# Fitting a nanobody to a hydrophobic patch with a charged rim

How does a binder cover a patch of small hydrophobic side chains while satisfying the charges around it? That was the problem posed by a site on a TIGR02450 family Trp-rich protein from Alteromonadales, where strands and loops set nonpolar groups beside several carboxylates and an arginine on a short helix.

Target sequence: MNKLNPKKLLNSKWTAVPAINKEKHFIIIEVEYDEDSNVIACVTEAIISKSQYPISWRDLKNAQNWLQGWK

Starting binder, a 124-residue nanobody: QVQLVESGGSLVQPGGSLRLSCAASGRTRSILAIGWFRQAPGKEREFVAAIDSVRGTTNYADSAKGRFTLSRDNTKNTVYLQMNSLKPDDTAVYYCAALLDGYNVVDQEEYYYWGQGTQVTVSS

Computed backbone of the complex, before any changes:
């Protein structure tokens, strides 16, 4: 599992495994928190296409699907 | 910050049809799925149907299969629930809800934002 600090999620860099629509590199561009600082929504952007997607931030913990950084 | 407004609830006779609407506003790009739930008097709220925002994949409760159909209009950020062959057992308040984080579209506890509900009454 990837180790995540939810407070550092915004602007974090990720590599999709396998690539999504032939794109590997993503950045978190939007995070919404509740009043207790729990993450309730997360939006990622593909670096090349600039396509933006909602994601479950808990899925970033899955190292079979995501690597931290642009690898 | 997503707001959801349901509409279309009405009184209908058994065998009738209704179309419910769920209009979403605010940060709609954060929505993973829109789900419909219902609560009849004296009963727990239950899952009816859900539609994934990205691929449009639908999931229906067994009680809804073959009678209810989800569709969406992305230009209006609106999800529709077409309800056919209505039965008295379908009488309930119908709620739409937005899933922003999680995987289990049938689990009401995974939905963060909820509408206020629209009443559907099926009575002869």

Numbering runs sequentially along each chain, without an antibody scheme. At the start, the binder's CDR1 loop reached target Glu30, Val43, Gln52 and the stretch from Pro54 to Ser56. CDR2 touched target Pro54, while CDR3 met Glu32, Ile40, Ala41 and Ser56 through Asp59.

A script chose the replacements, and each variant was built on the running best and compared with it. Binding was never measured; all structures and outcomes came from a structure prediction model.

## Ser30 to Ile

The Ser30 to Ile variant was predicted to bind less strongly than the starting design. In CDR1, binder Ser30 had only brushed target Glu30, Ala41, Val43 and Pro54. With isoleucine, the model could not place the binder reliably, perhaps because a branched side chain needed more room than the surface allowed. Serine stayed.

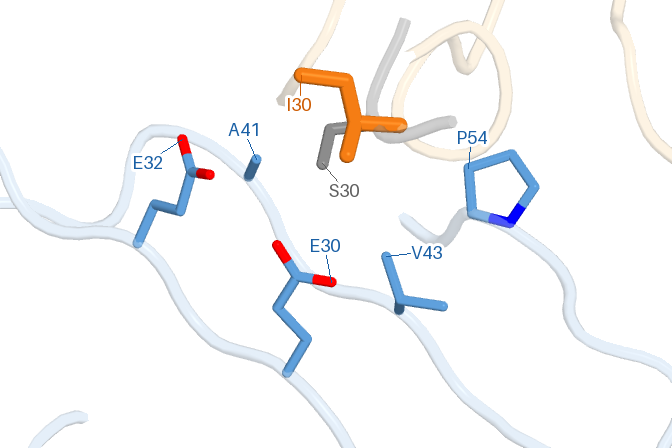
Binder Ser30 (gray) to Ile (orange), with target Glu30, Glu32, Ala41, Val43 and Pro54 in blue. Only one of the repeated predictions is pictured each time, with dashes for its possible hydrogen bonds; only those that persist from model to model count as bonds in the text.

## Leu100 to Val

Leu100 to Val, modelled against the target, gave a gain in affinity and became the running best. This CDR3 side chain switched its packing from target Ala41 to Ile40. Binder Arg27 gained a salt bridge to target Glu32, binder Ser30 settled against Ala41, and binder Tyr112 gained a hydrogen bond to Asp34, although binder Tyr113 lost its bond to Glu32. The shorter valine may have let the surrounding loops seat better.

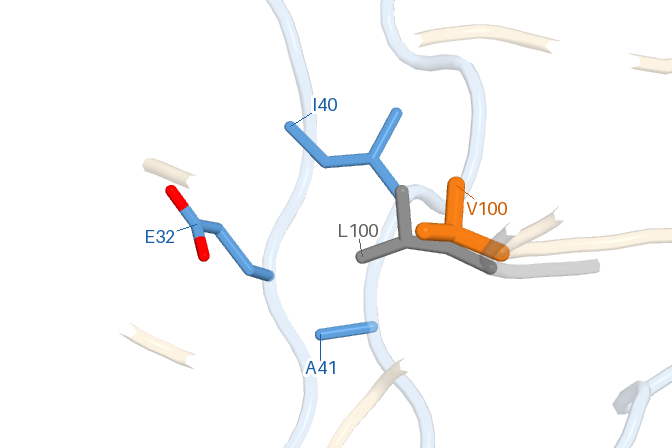
Leu100 to Val, near target Glu32, Ile40 and Ala41.

## Ser30 to Gly

The Ser30 to Gly variant gained predicted affinity and was carried forward. Serine had rested on target Ala41, whereas glycine only grazed Ala41, Val43 and Pro54. Binder Arg27 also lost its packing on target Glu30, as did binder Arg29 on Val43. These losses did not explain the gain, though glycine's small size or backbone freedom may have eased CDR1's fit.

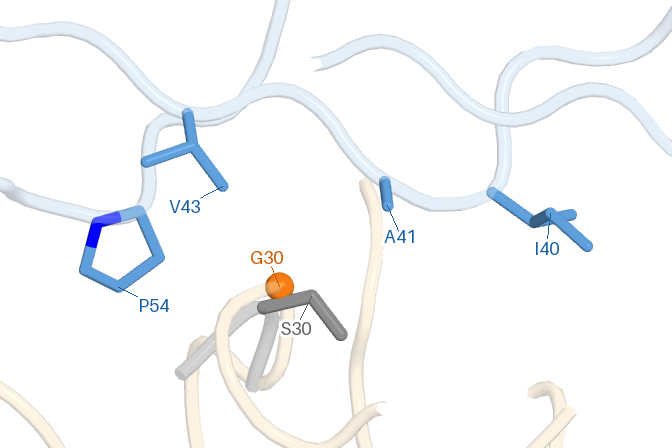
Ser30 to Gly, near target Ile40, Ala41, Val43 and Pro54.

## Leu32 to Phe

With Leu32 changed to Phe, predicted affinity fell sharply. This CDR1 leucine had lain against target Pro54, Ile55 and Ser56, and the variant yielded no trustworthy arrangement of the complex. Phenylalanine is also hydrophobic, so its broad, rigid ring was probably a poor match in shape.

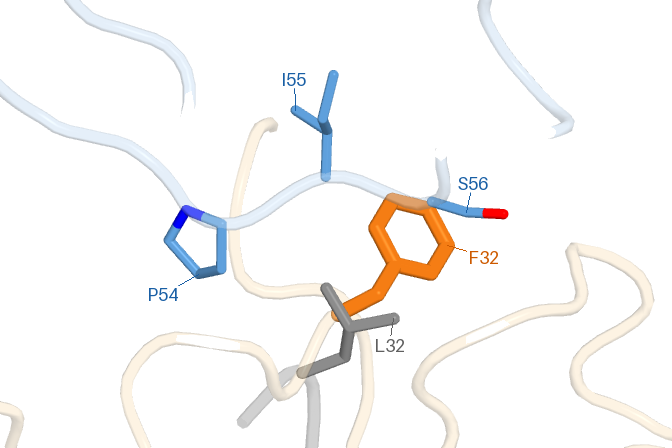
Leu32 to Phe, beside target Pro54, Ile55 and Ser56.

## Leu32 to Pro

As a result of Leu32 to Pro, much of the computed affinity was lost. Leucine's packing along target Pro54 to Ser56 gave way to an uncertain placement. Proline has less reach and restricts the backbone, and either property could have disturbed CDR1.

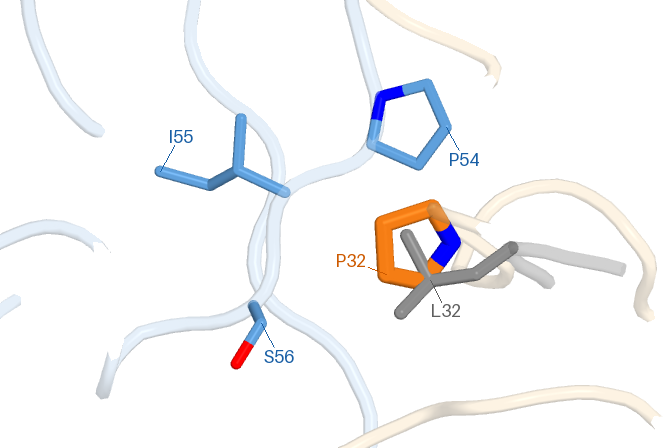
Leu32 to Pro, beside target Pro54, Ile55 and Ser56.

## Glu109 to Ser

Glu109 to Ser left predicted binding about level with the running best, and it was not kept. Neither side chain at this CDR3 position made a lasting contact with the target, which probably explained why removing the charge mattered so little.

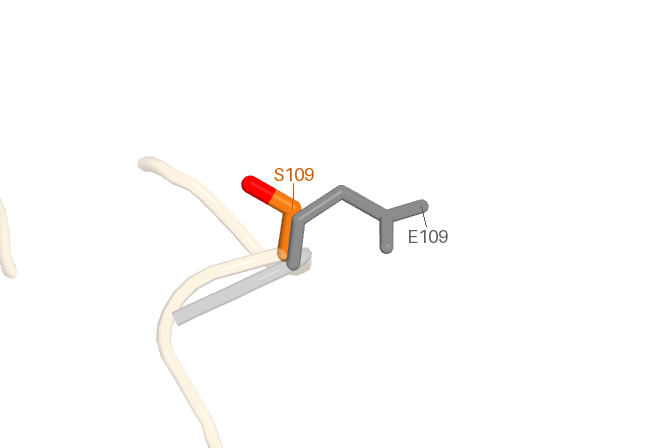
Glu109 to Ser, with no target residue close enough to draw.

## Val105 to Thr and Glu109 to Ser

The variant combining Val105 to Thr with Glu109 to Ser seemed, in the model, to bind about as strongly as the running best. Neither CDR3 position engaged the target steadily before or after, so the new hydroxyl groups apparently found no partner there. Neither replacement was retained.

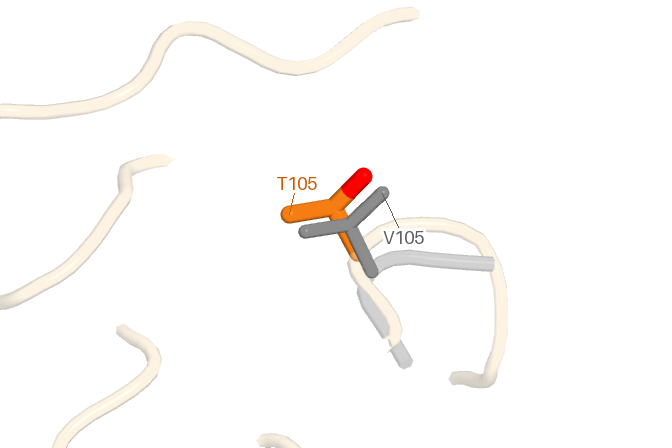
Val105 to Thr, with no target residue close enough to draw.

## Arg29 to Ser

Arg29 to Ser, modelled against the target, showed essentially no change in affinity. The CDR1 arginine had formed a salt bridge with target Glu30 and a hydrogen bond with Gln52. Serine instead hydrogen-bonded to Glu30, which may have sufficed because exposed salt bridges often add little once the cost of shedding water is paid. The running best kept arginine.

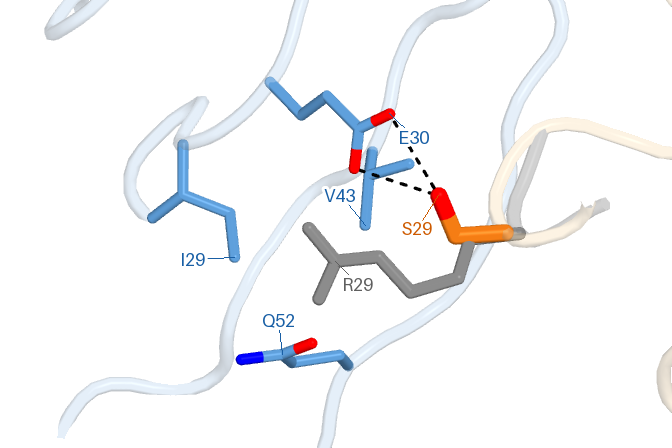
Arg29 to Ser, near target Ile29, Glu30, Val43 and Gln52.

## Tyr113 to Asn

The Tyr113 to Asn variant lost a great deal of predicted affinity. This CDR3 tyrosine had made only glancing contact with target Ile40, yet with asparagine the model could not settle on a binding position. So light a contact did not account for the loss; the ring may have supported the binder's own loop.

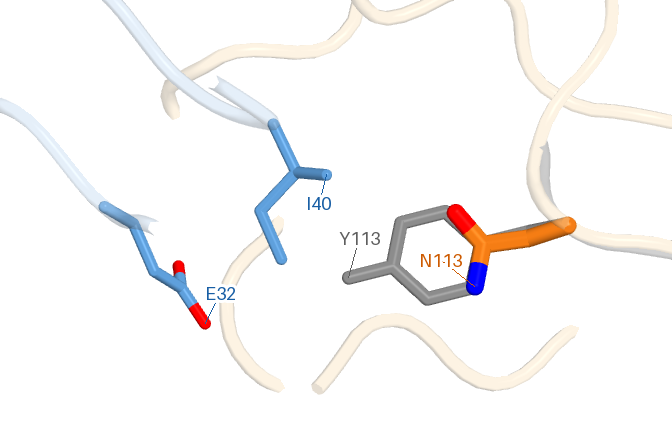
Tyr113 to Asn, with the variant laid onto the earlier design's pose near target Glu32 and Ile40.

## Gly30 to Phe

When binder Gly30 became Phe, predicted affinity dropped steeply. Glycine had skimmed target Ala41, Val43 and Pro54, and phenylalanine left the complex poorly defined. Together with the isoleucine result, this suggested that CDR1 passed too close to the target here to accept bulk.

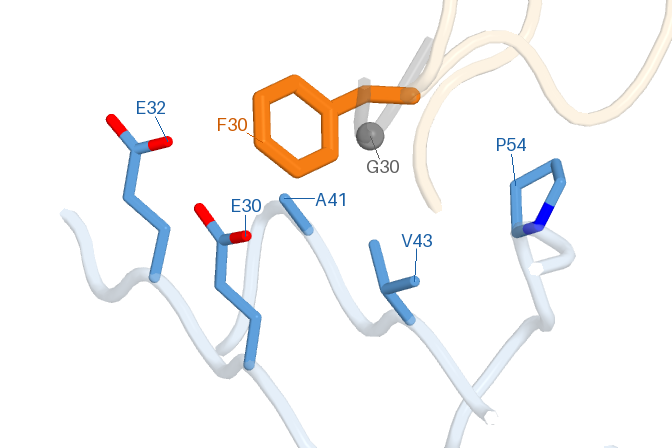
Gly30 to Phe, near target Glu30, Glu32, Ala41, Val43 and Pro54.

## Leu32 to Gly

Leu32 to Gly cost the binder much of its computed affinity. It removed the side chain that covered target Pro54, Ile55 and Ser56, and no dependable placement emerged. With phenylalanine and proline also faring badly, the patch appeared to suit leucine's particular length and shape.

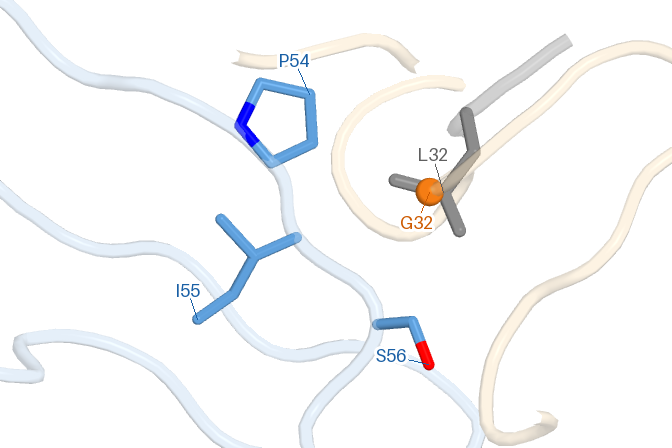
Leu32 to Gly, beside target Pro54, Ile55 and Ser56.

## Val100 to Leu

Val100 to Leu sent predicted binding far below the running best. The restored leucine touched target Ala41 as well as valine's partner Ile40, and binder Asp101 gained backbone-mediated hydrogen bonds with target Trp57 and Arg58. However, binder Arg27 lost its salt bridge to target Glu32, and binder Tyr112 lost its hydrogen bond and packing with Asp34. That bridge and hydrogen bond had arrived with valine, supporting the idea that it helped other residues reach their partners. Valine stayed.

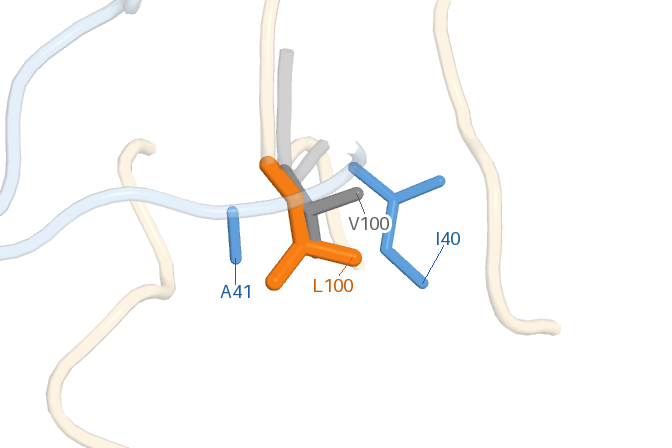
Val100 to Leu, beside target Ile40 and Ala41.

## Asp101 to Val

The Asp101 to Val variant was predicted to bind less strongly than the running best. In CDR3, aspartate had hydrogen-bonded to target Ser56 and Trp57 and paired with the positive charge of Arg58. Valine merely leaned on Trp57 and Arg58, and binder Tyr112 lost its packing on target Asp34. Nonpolar contact seemed an incomplete substitute for a carboxylate at the start of this helix.

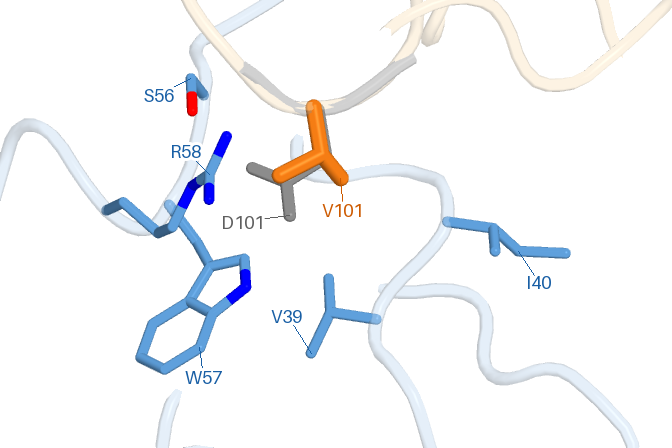
Asp101 to Val, near target Val39, Ile40, Ser56, Trp57 and Arg58.

## Tyr112 to Phe

Tyr112 to Phe, modelled against the target, brought a large loss in affinity. The CDR3 ring still rested on target Ile40, but the hydrogen bond and packing with Asp34 disappeared. Since the two side chains differ only by a hydroxyl, that group's bond to the carboxylate was probably an important anchor.

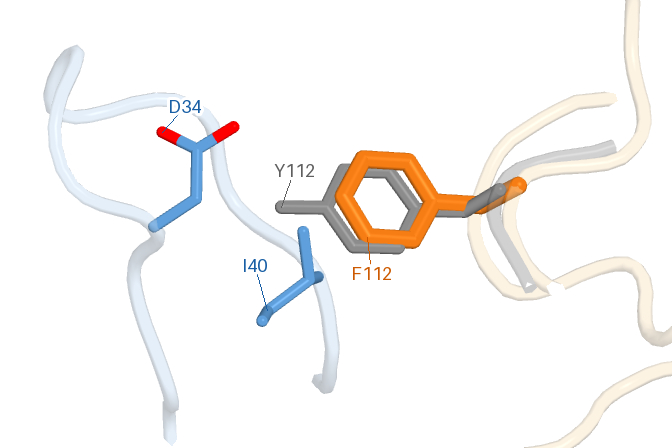
Tyr112 to Phe, beside target Asp34 and Ile40.

## Arg27 to Ile

The Arg27 to Ile variant lost predicted affinity. This CDR1 arginine had formed salt bridges with target Glu30 and Glu32, both of which isoleucine scarcely reached. The acidic pair appeared to favor a long, positively charged partner over a short hydrocarbon.

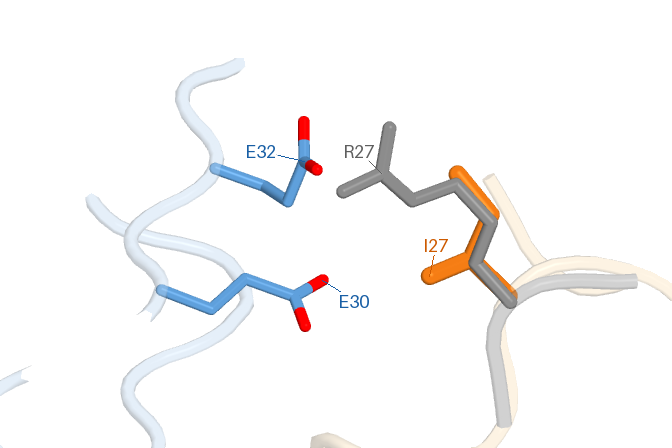
Arg27 to Ile, facing target Glu30 and Glu32.

## Asp101 to Gly

With Asp101 changed to Gly, computed affinity fell a long way. Aspartate's hold on target Ser56, Trp57 and Arg58 gave way to hydrogen bonds from glycine's backbone to Ser56 and the backbone of Ile40. Binder Tyr103 gained packing on target Ser56, and binder Tyr113 bonded to Glu32. Meanwhile, binder Arg27 lost its bridge to Glu32, and binder Leu32 and Gly102 lost contacts with Ser56. The rearranged interface apparently could not make up for the missing carboxylate, and aspartate stayed.

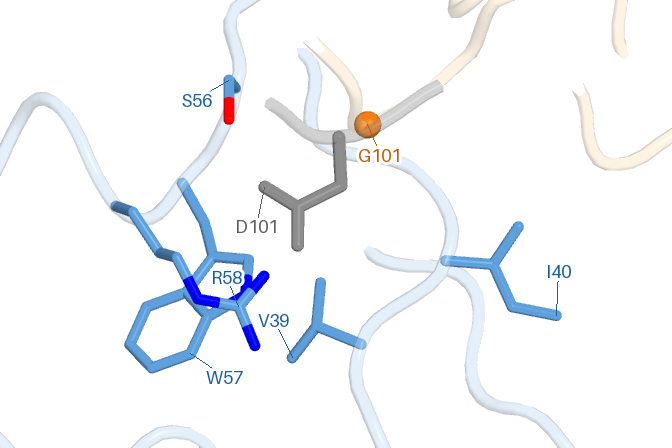
Asp101 to Gly, near target Val39, Ile40, Ser56, Trp57 and Arg58.

## Tyr103 to Ser and Asn104 to Gly

As a result of Tyr103 to Ser and Asn104 to Gly together, predicted affinity rose, and both were kept. The CDR3 tyrosine had packed against target Asp59 and hydrogen-bonded to its side chain and backbone. Serine made no persistent contact, nor did either residue at binder position 104. The contacts therefore left the gain unexplained. Smaller residues may have relaxed the loop, but neither replacement could be credited alone.

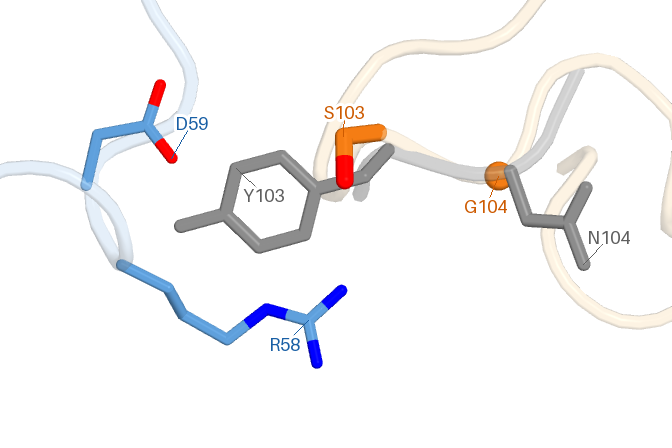
Tyr103 to Ser and Asn104 to Gly, near target Arg58 and Asp59.

## The final design and what this target wants

That last variant was the overall best, with predicted binding far stronger than at the start. It carried Ser30 to Gly, Leu100 to Val, Tyr103 to Ser and Asn104 to Gly.

Final sequence: QVQLVESGGSLVQPGGSLRLSCAASGRTRGILAIGWFRQAPGKEREFVAAIDSVRGTTNYADSAKGRFTLSRDNTKNTVYLQMNSLKPDDTAVYYCAALVDGSGVVDQEEYYYWGQGTQVTVSS

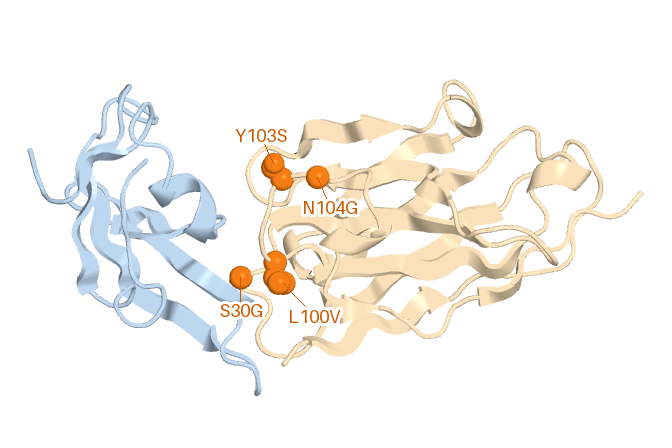
The final complex, with the target pale blue, the binder pale orange and side chains that differ from the start as orange spheres.

Over the hydrophobic patch, the predictions favored closely sized binder residues: leucine at 32 against target Pro54 to Ser56, valine at 100 against Ile40, and glycine at 30, where space seemed tight. Around the rim they favored complementary polar groups: binder Arg27 for target Glu30 and Glu32, binder Asp101 for Ser56, Trp57 and Arg58, and the hydroxyl of binder Tyr112 for Asp34.

The model also preferred keeping binder Tyr113 and pairing Ser103 with Gly104, for reasons the contacts did not reveal, and it tolerated the replacements tried at binder positions 29, 105 and 109. The changes it disfavored were bulk at binder position 30, leucine at 100, a ring or glycine at 32, and removal of the charges at 27 and 101 or the hydroxyl at 112.